# Reading an antibody interface, edit by edit

The target is an antibiotic biosynthesis monooxygenase from Derxia.

Target sequence: MQMLATATTVFPPGSLARAPYRPLPSATFPFPTPEPTPVSATFIFIGHGIETSAHAFEDEIAVAARGLPGYLGEQSWGNPATGLAARVIYWESAEALDALMRHPAQYAAEAAQGRELDGYRVVVAEVADLGDVGPLSRGGALL

Starting antibody Fv, numbered sequentially along each chain: VH: EVKLEESGGGLVQPGGSMKLSCAASGFRFRYHKMDWVRQSPEKGLEWVAEINSKLMNYAIHYAESVKGRFTVSRDDSKSSVYLQMNSLRAEDTGIYYCSGNNFTYWGQGTLVTVSA VL: QVVLTQSPGIMSASPGEKVTITCSASSSLSFMYWFQQKPGTSPKLWIYSTDILESGVPARFRGSGSGTSYSLTISRMEAEDAATYYCQQLTSYPFTFGGGTKLEIK

In silico complex, binder last:
């Protein structure tokens, strides 16, 4: 019997002060402890004026992530009319994500809020496992 | 304990075909992209192909030297990745490794020899 | 594609000697991976993200570099360090490896 761990959304503060990121504990069962659930981290940028500056910060975070163990992949999207850029990066565990959250590229984006960026948010969520052979296994979006 | 085990190598003539398998255990295979890397004395280590997980829509990339001739696939229910190799050439000779977790995990390799 | 040029191709070092292996890239990179391989075995990830040692790698190893220039350094050569070392880039497709540096013990 397997239970999915719950997610905590971690937002960087709008100030120079920030809380340290902390991984969520896994749920405990009377059987062997389940493996940590994969997580997604969605990095959301709103550029100041021209969206080109938002893409520079997004690109630096993506490059840093690809060099870290536990990286599972990424997807990006944007809205040119609003200057929104977003990139979701998938991780084997919240612990694996922790290395990116302490990376200088991530800190540079935090520091740019209120200057080069009008907005910067990181949303962390668990990847729900709906099963490969269940009713939602074909093409299902989980987060 | 992570384990990757390649199989299916052997001797094959130029123009022939061969299918390699890699069985994985000890990690959550279904969330990881997997890569094939080959090694020969002449060319050293050469990345061959990548297949992403279901999270990334099973996206695939190939080295230019094998594009159109090789097909990578995976079966998450069997924790396995495969490499179908067609139109084999002498330059495809080498030890073929599967690798996971961004090149952290490696199998022991399977030898493919393409010789007339 | 990004070409990685390792130097030297082959070298020998005595026990206790400092060893430096270099990897030059044809275009700027953000990080480097290093692998150790002994005869008859598969490559082992040795250093990732330029300067982070994989679990079990002795502290005498160090990775460094940025841009187009990266290096692997052994502060004091040990007999067990004799192996071939490869650099690898993951910044752009196709992922490429250096040609290797064969390190021998004297």
């Amino acid at each position: 019997m397997q239970m999915l761990a719950t997610a905590t959304t971690v937002f960087p503060p709008g100030s120079l002060a920030r809380a340290p990121y902390r991984p969520l504990p896994s749920a405990t069962f009377p059987f062997p402890t389940p493996e940590p659930t994969p997580v997604s981290a969605t990095f959301i940028f709103i550029g100041h004026g021209i969206e080109t500056s938002a893409h520079a910060f997004e690109d630096e975070i993506a490059v840093a992530a690809r060099g870290l163990p536990g990286y599972l992949g990424e997807q990006s999207w944007g809205n040119p009319a609003t200057g929104l850029a977003a990139r979701v990066i998938y991780w084997e565990s919240a612990e694996a994500l922790d290395a990116l959250m302490r990376h200088p590229a991530q800190y540079a984006a935090e520091a740019a809020q209120g200057r080069e960026l009008d907005g910067y948010r990181v949303v962390v969520a668990e990847v729900a496992d709906l099963g490969d052979v269940g009713p939602l296994s074909r093409g299902g979006a989980l987060l | 304990e992570v384990k990757l085990e390649e199989s299916g190598g052997g001797l094959v003539q130029p123009g022939g075909s061969m299918k390699l398998s890699c069985a994985a255990s000890g990690f959550r295979f279904r969330y990881h992209k997997m890569d094939w890397v080959r090694q020969s004395p002449e060319k050293g280590l050469e990345w061959v192909a990548e297949i992403n997980s279901k999270l990334m829509n099973y996206a695939i990339h190939y080295a230019e030297s094998v594009k159109g001739r090789f097909t990578v696939s995976r079966d998450d229910s069997k924790s396995s990745v495969y490499l179908q190799m067609n139109s084999l050439r002498a330059e495809d000779t080498g030890i073929y490794y599967c690798s996971g977790n961004n090149f952290t995990y490696w199998g022991q390799g399977t030898l493919v020899t393409v010789s007339a | 594609q990004v070409v990685l040029t390792q130097s030297p191709g082959i070298m020998s070092a005595s026990p206790g000697e400092k060893v430096t292996i270099t990897c030059s890239a044809s275009s700027s990179l953000s990080f480097m991976y290093w692998f150790q391989q002994k005869p008859g075995t598969s490559p082992k990830l040795w250093i990732y993200s330029t300067d982070i040692l994989e679990s079990g790698v002795p502290a005498r190893f160090r990775g460094s570099g940025s841009g187009t220039s990266y290096s692997l350094t052994i502060s004091r050569m040990e007999a067990e360090d004799a192996a071939t070392y490869y650099c690898q880039q993951l910044t752009s497709y196709p992922f490429t490896f250096g040609g290797g540096t064969k390190l021998e013990i004297k």

Every structure and binding outcome here is computed from models of the complex, not measured.

## The light-chain loops and the target helices

The first variant combines VL F31Y in CDR-L1 with VL T91E in CDR-L3, and it ranks higher than the starting design. VL F31 lies against target R66 and G67. The tyrosine instead rests on target V63, A64 and H103, with a hydrogen bond to H103 that phenylalanine, lacking a hydroxyl, cannot make. VL T91 has no lasting contact, whereas the longer glutamate reaches target V63.

The pose also shifts. VH R28 gains a salt bridge to target E92 and VH Y31 meets target L130, while VL S30 leaves target V63 and VL Y33 loses its hydrogen bond to the target G67 backbone. Neither edit can be credited alone, and both go forward in the current lead.

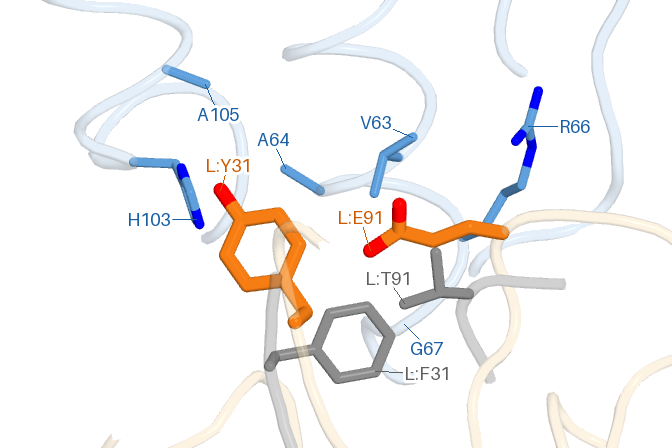
VL F31Y and VL T91E near target V63, A64, R66, G67 and H103, with old side chains in gray, new ones in orange and target residues in blue. The close-ups each come from a single predicted structure, whose polar contacts are dashed; the text goes by what most predictions agree on, which may be fewer bonds.

With VL E91L, predicted affinity falls sharply. The glutamate touches target V63, and leucine might seem a natural partner for a valine, yet the model finds no convincing way to dock this variant. The site may need a polar group, perhaps because target R66 is close, although the glutamate shows no salt bridge to it. VL E91 stays.

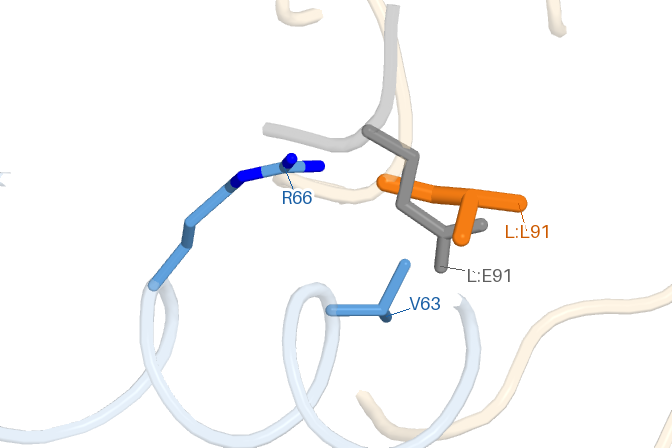
VL E91L shown with target V63 and R66.

VL Y33M, in CDR-L1, is predicted to diminish binding. Methionine still touches target G67, as the tyrosine does, but the surroundings change. VL Y31 gives up target H103, including the hydrogen bond, and turns to G67 and the backbone of V63, while VH L55 leaves target L72. Glycine exposes a flat stretch of backbone, which a rigid ring may cover better than a flexible chain. The current lead keeps VL Y33.

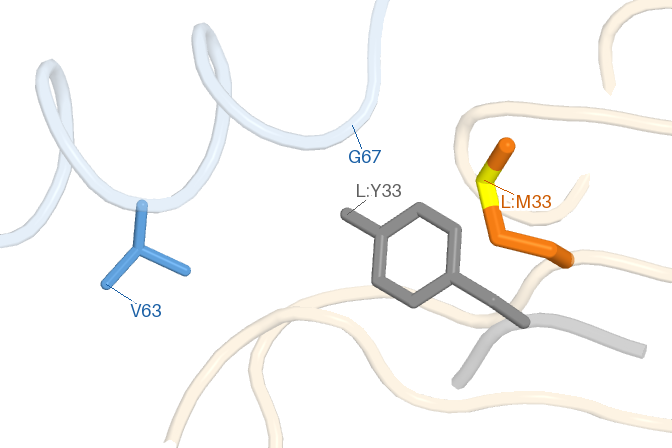
VL Y33M shown with target V63 and G67.

## CDR-H1 and the surface around target L72

Pairing VH Y31K in CDR-H1 with VH N57R in CDR-H2 leaves predicted affinity about level. VH Y31 spreads across target P38, L72 and L130, and lysine retains only L72. VH residue 57 makes no stable contact as either asparagine or arginine. Elsewhere, VH L55 trades target L72 and L130 for G73, VH R28 settles against target E92, and VL Y31 loses its hydrogen bond to target H103. The ring at VH 31 appears dispensable in this combination, but the current lead is unchanged.

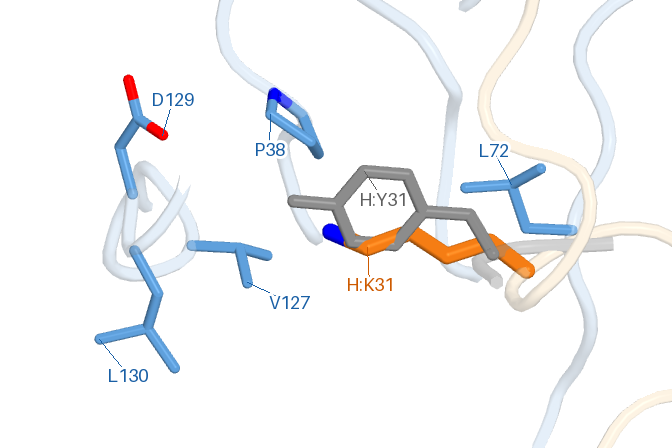
VH Y31K shown with target P38, L72, V127, D129 and L130.

VH Y31W together with VL Y33F ranks about the same as the current lead. Tryptophan keeps target P38 and L72 and exchanges L130 for V127, so it still covers a nonpolar patch. Phenylalanine sits on target G67 just as VL Y33 does. Set beside the methionine result, this suggests that the ring at VL 33 matters more than its hydroxyl. Neither edit is adopted.

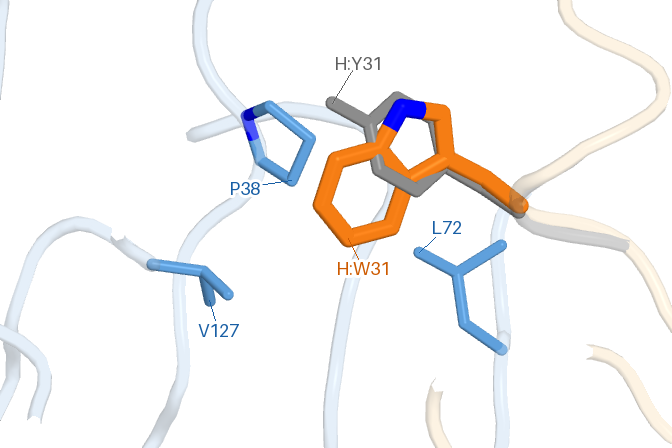
VH Y31W with target P38, L72 and V127, the old binder overlaid on the new pose.

The combination of VH Y31F and VH H32R, both in CDR-H1, is predicted to destabilize the complex severely. In the current lead, VH Y31 covers its nonpolar patch while VH H32 lies on target L72 and hydrogen bonds to target E92. The variant has no reliable pose, so its contacts cannot be read. Since VH 31 has accepted larger changes, suspicion falls on the arginine, which could complement a glutamate but may not fit where the compact histidine does. That remains an inference, and both edits are dropped.

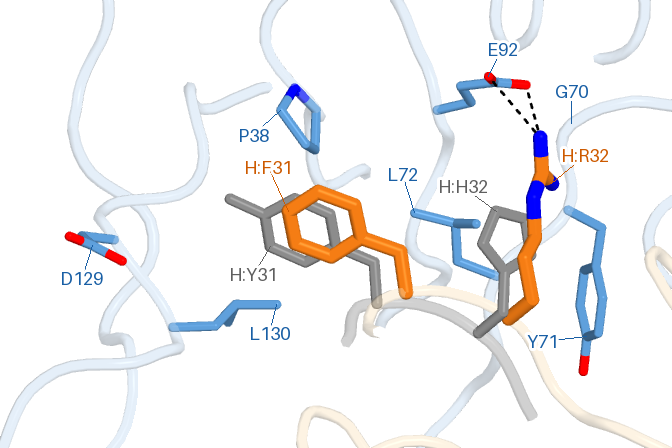
VH Y31F and VH H32R shown with target P38, G70, Y71, L72, E92, D129 and L130.

For VH Y31E with VH N101L in CDR-H3, the predicted effect is strongly negative. No dependable pose emerges here either. Glutamate replaces the ring on target P38, L72 and L130, bringing a negative charge near target E92 and D129. Leucine removes the amide with which VH N101 hydrogen bonds to the target G70 backbone. Charge repulsion or the missing polar group could be responsible, and the pair is set aside.

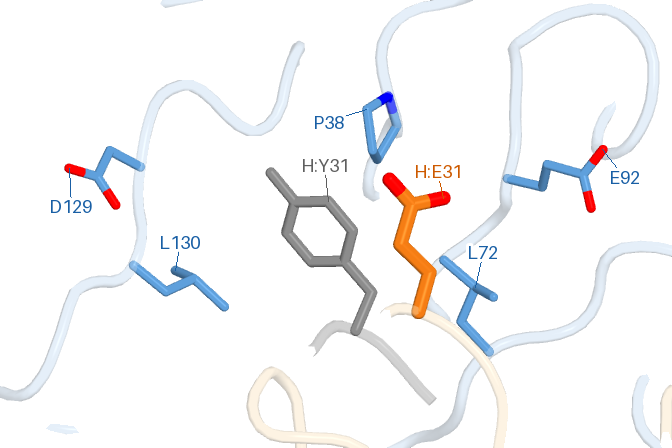
VH Y31E shown with target P38, L72, E92, D129 and L130.

VH R28T, in CDR-H1, is predicted to boost binding. The arginine forms salt bridges with target E35 and E92, hydrogen bonds to the backbone of P36 and E92, and leans on P38. Threonine holds none of these contacts. The pose shifts, and VH L55 picks up target G73.

The contacts alone do not explain the gain. Possibly the long arginine holds the antibody at an angle that suits the rest of the interface less well. A residue rich in contacts is not necessarily an asset, and VH R28T joins the current lead.

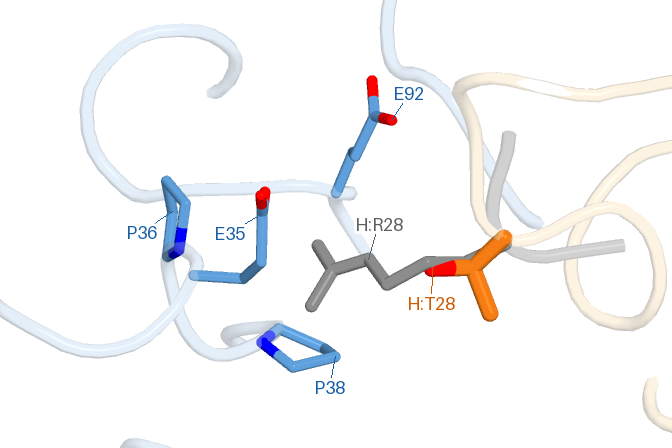
VH R28T shown with target E35, P36, P38 and E92.

## CDR-H2 and its surroundings

The variant carrying VH N52D in CDR-H2 and VL F95L in CDR-L3 ranks higher than the current lead. VH N52 has no persistent contact, and the aspartate only grazes target L72. VL residue 95 makes no regular contact before or after. Such small differences do not account for the result, which may come from loop shape or from how VH and VL fit together. Both edits are carried forward, their separate contributions unknown.

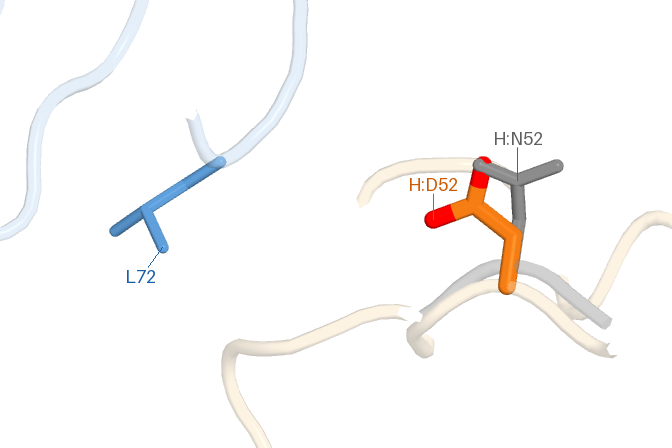
VH N52D shown with target L72.

Predicted affinity falls with VH N57P and VH T104S. The asparagine's faint contact with target P135 disappears with proline, which also restricts the backbone of CDR-H2. In CDR-H3, VH T104 rests on target P69, but serine, a methyl group smaller, only brushes it. VH L55 also loses target G73. Either a distorted loop or thinner packing could explain the decline, and the current lead stands.

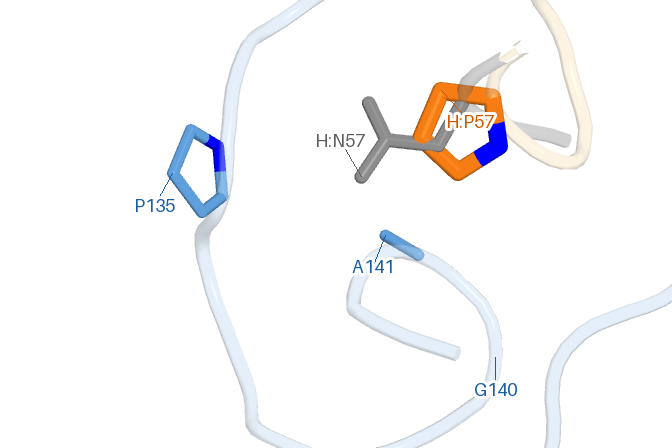
VH N57P shown with target P135, G140 and A141.

VH L55I has an essentially neutral predicted effect. This CDR-H2 leucine sits against target G73, Y90 and V133. Isoleucine keeps G73 and Y90 and reaches L72 and L130 in place of V133. The patch seems to accept either shape of a medium-sized aliphatic side chain, so leucine is retained.

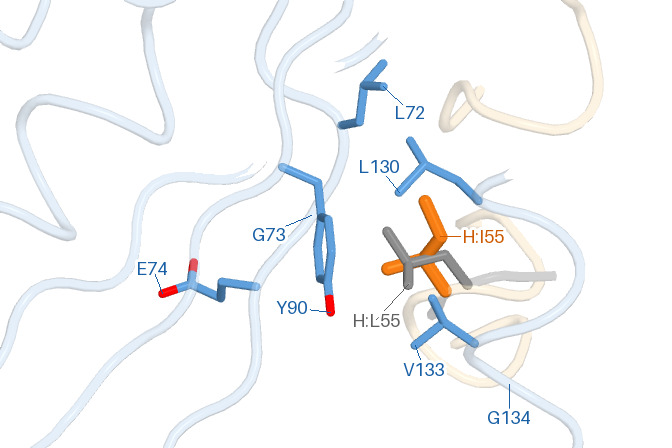
VH L55I shown with target L72, G73, E74, Y90, L130, V133 and G134.

VH L55F with VL L90E in CDR-L3 ranks far lower. The model cannot place this antibody with confidence. Phenylalanine may be too bulky for the space leucine occupies among target G73, Y90 and V133. Meanwhile, VL L90 only skims target G67, and a glutamate there could leave a charge poorly solvated. The two causes cannot be separated, and neither edit is kept.

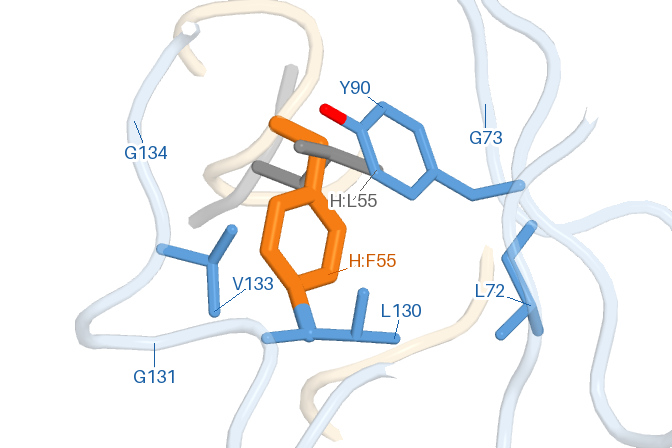
VH L55F shown with target L72, G73, Y90, L130, G131, V133 and G134.

Together, VH N57H and VL Y31L are predicted to diminish binding. Histidine makes fuller contact with target P135 than the asparagine does. Leucine, however, keeps only target A64 from the V63, A64 and H103 surface that VL Y31 covers, and VH Y31 loses target P38. The smaller light-chain footprint plausibly outweighs the new contact, though neither edit is tested alone. The current lead remains.

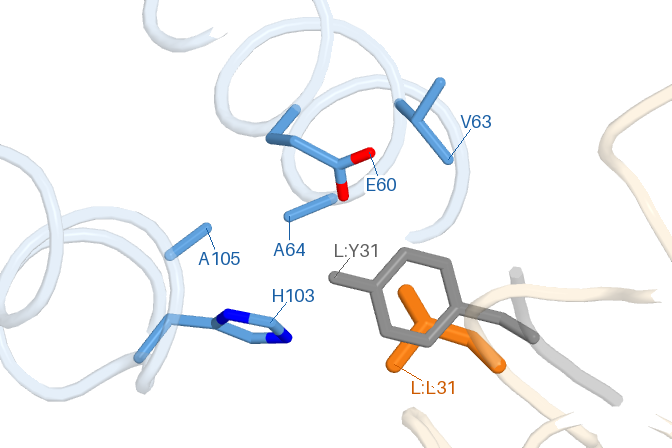
VL Y31L shown with target E60, V63, A64, H103 and A105.

Combining VH Y31T with VH L55N makes predicted affinity fall steeply. The variant yields no trustworthy pose. The original residues cover neighboring, largely nonpolar areas: target P38, L72 and L130 for the tyrosine, and G73, Y90 and V133 for the leucine. Short polar side chains at both positions probably leave too little to bury against this face, and both edits are discarded.

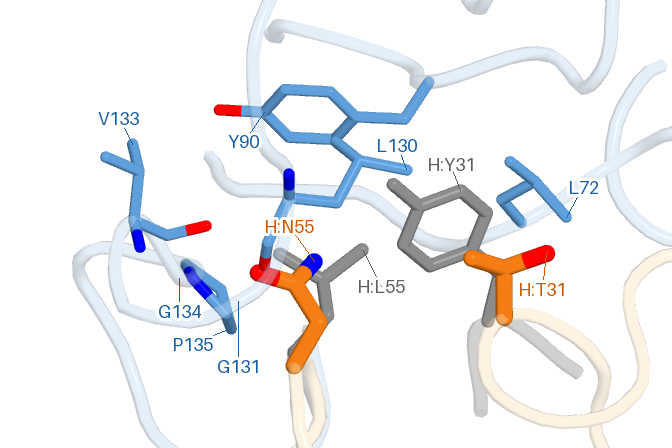
VH L55N and VH Y31T shown with target L72, Y90, L130, G131, V133, G134 and P135.

## CDR-H3 and the target loop around P69

VH N101R leaves predicted binding about where it is. The asparagine touches target P69 and hydrogen bonds to the G70 backbone. Arginine keeps P69 but exchanges that bond for packing and a salt bridge with target E92. At the same time, VH N102 loses its packing on target G67, and VH T104 comes off target P69. The gains and losses appear to cancel, so VH N101 stays.

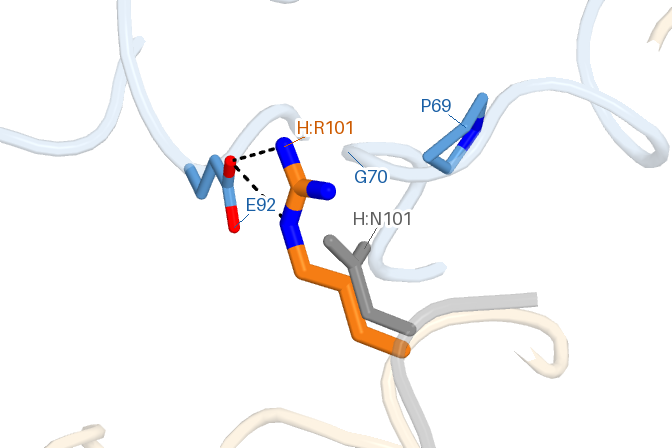
VH N101R shown with target P69, G70 and E92.

The predicted effect of VH L55V with VH N102F is heavily negative. No credible complex is found. Valine shortens the side chain that reaches target G73, Y90 and V133. VH N102 nestles against target G67 and hydrogen bonds to the backbone of R66 and L68, which a bulky phenylalanine side chain cannot do. Losing those bonds is a plausible cause, but the valine may contribute too. Neither edit is taken up.

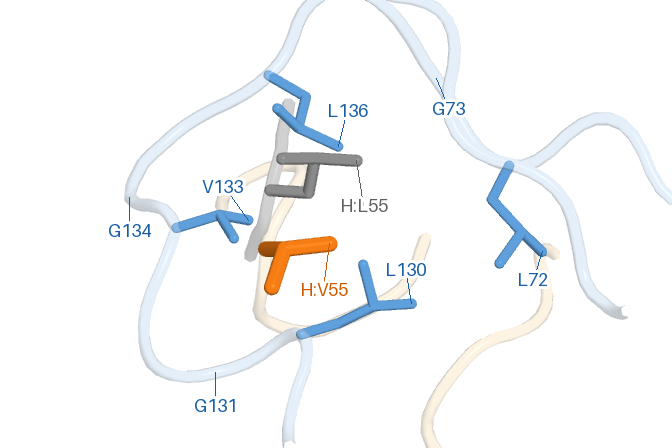
VH L55V shown with target L72, G73, L130, G131, V133, G134 and L136.

## The interface as a whole

The best design carries VH R28T, VH N52D, VL F31Y, VL T91E and VL F95L. It ranks far higher than the starting antibody, and its modeled interface is moderately confident.

Sequence of the best design: VH: EVKLEESGGGLVQPGGSMKLSCAASGFTFRYHKMDWVRQSPEKGLEWVAEIDSKLMNYAIHYAESVKGRFTVSRDDSKSSVYLQMNSLRAEDTGIYYCSGNNFTYWGQGTLVTVSA VL: QVVLTQSPGIMSASPGEKVTITCSASSSLSYMYWFQQKPGTSPKLWIYSTDILESGVPARFRGSGSGTSYSLTISRMEAEDAATYYCQQLESYPLTFGGGTKLEIK

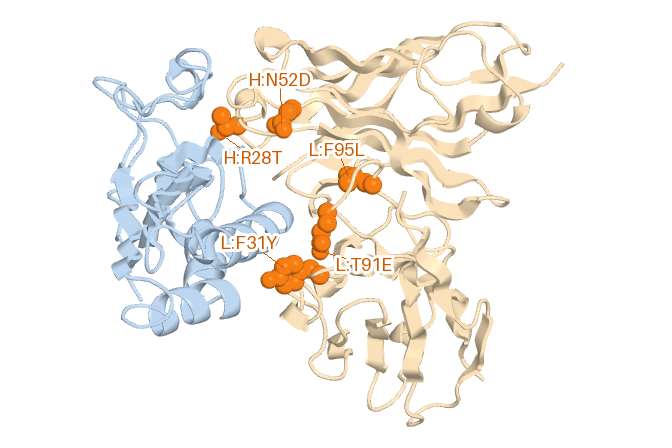
The whole final complex, with the target in pale blue, the binder in pale orange and side chains that differ from the start as orange spheres.

On the light chain, the predictions favor aromatic rings: VL Y31 across target V63, A64 and H103, and tyrosine or phenylalanine at VL 33 over target G67. VL Y48 adds packing on target L68 and P69. At VL 91, beside target V63, glutamate is strongly preferred to leucine.

In CDR-H3, the models favor keeping polar side chains that can pair with the exposed target backbone, VH N102 at R66 and L68 and VH N101 at G70, with VH T104 against target P69. Arginine is tolerated at VH 101 without a predicted gain.

Around target L72, they favor leucine or isoleucine at VH 55, the compact VH H32, and a large side chain at VH 31, where tyrosine, tryptophan and lysine all appear acceptable. VH M56 covers target G73, and VH R30 holds a salt bridge to target D129. Threonine is preferred to arginine at VH 28, despite the salt bridges given up.

The clearest things to avoid are leucine at VL 91 and methionine at VL 33. With less certainty, because the edits come in pairs, the predictions also disfavor nonpolar replacements for the CDR-H3 asparagines, arginine at VH 32, short or acidic residues at VH 31, leucine at VL 31, and a change of size or polarity at VH 55.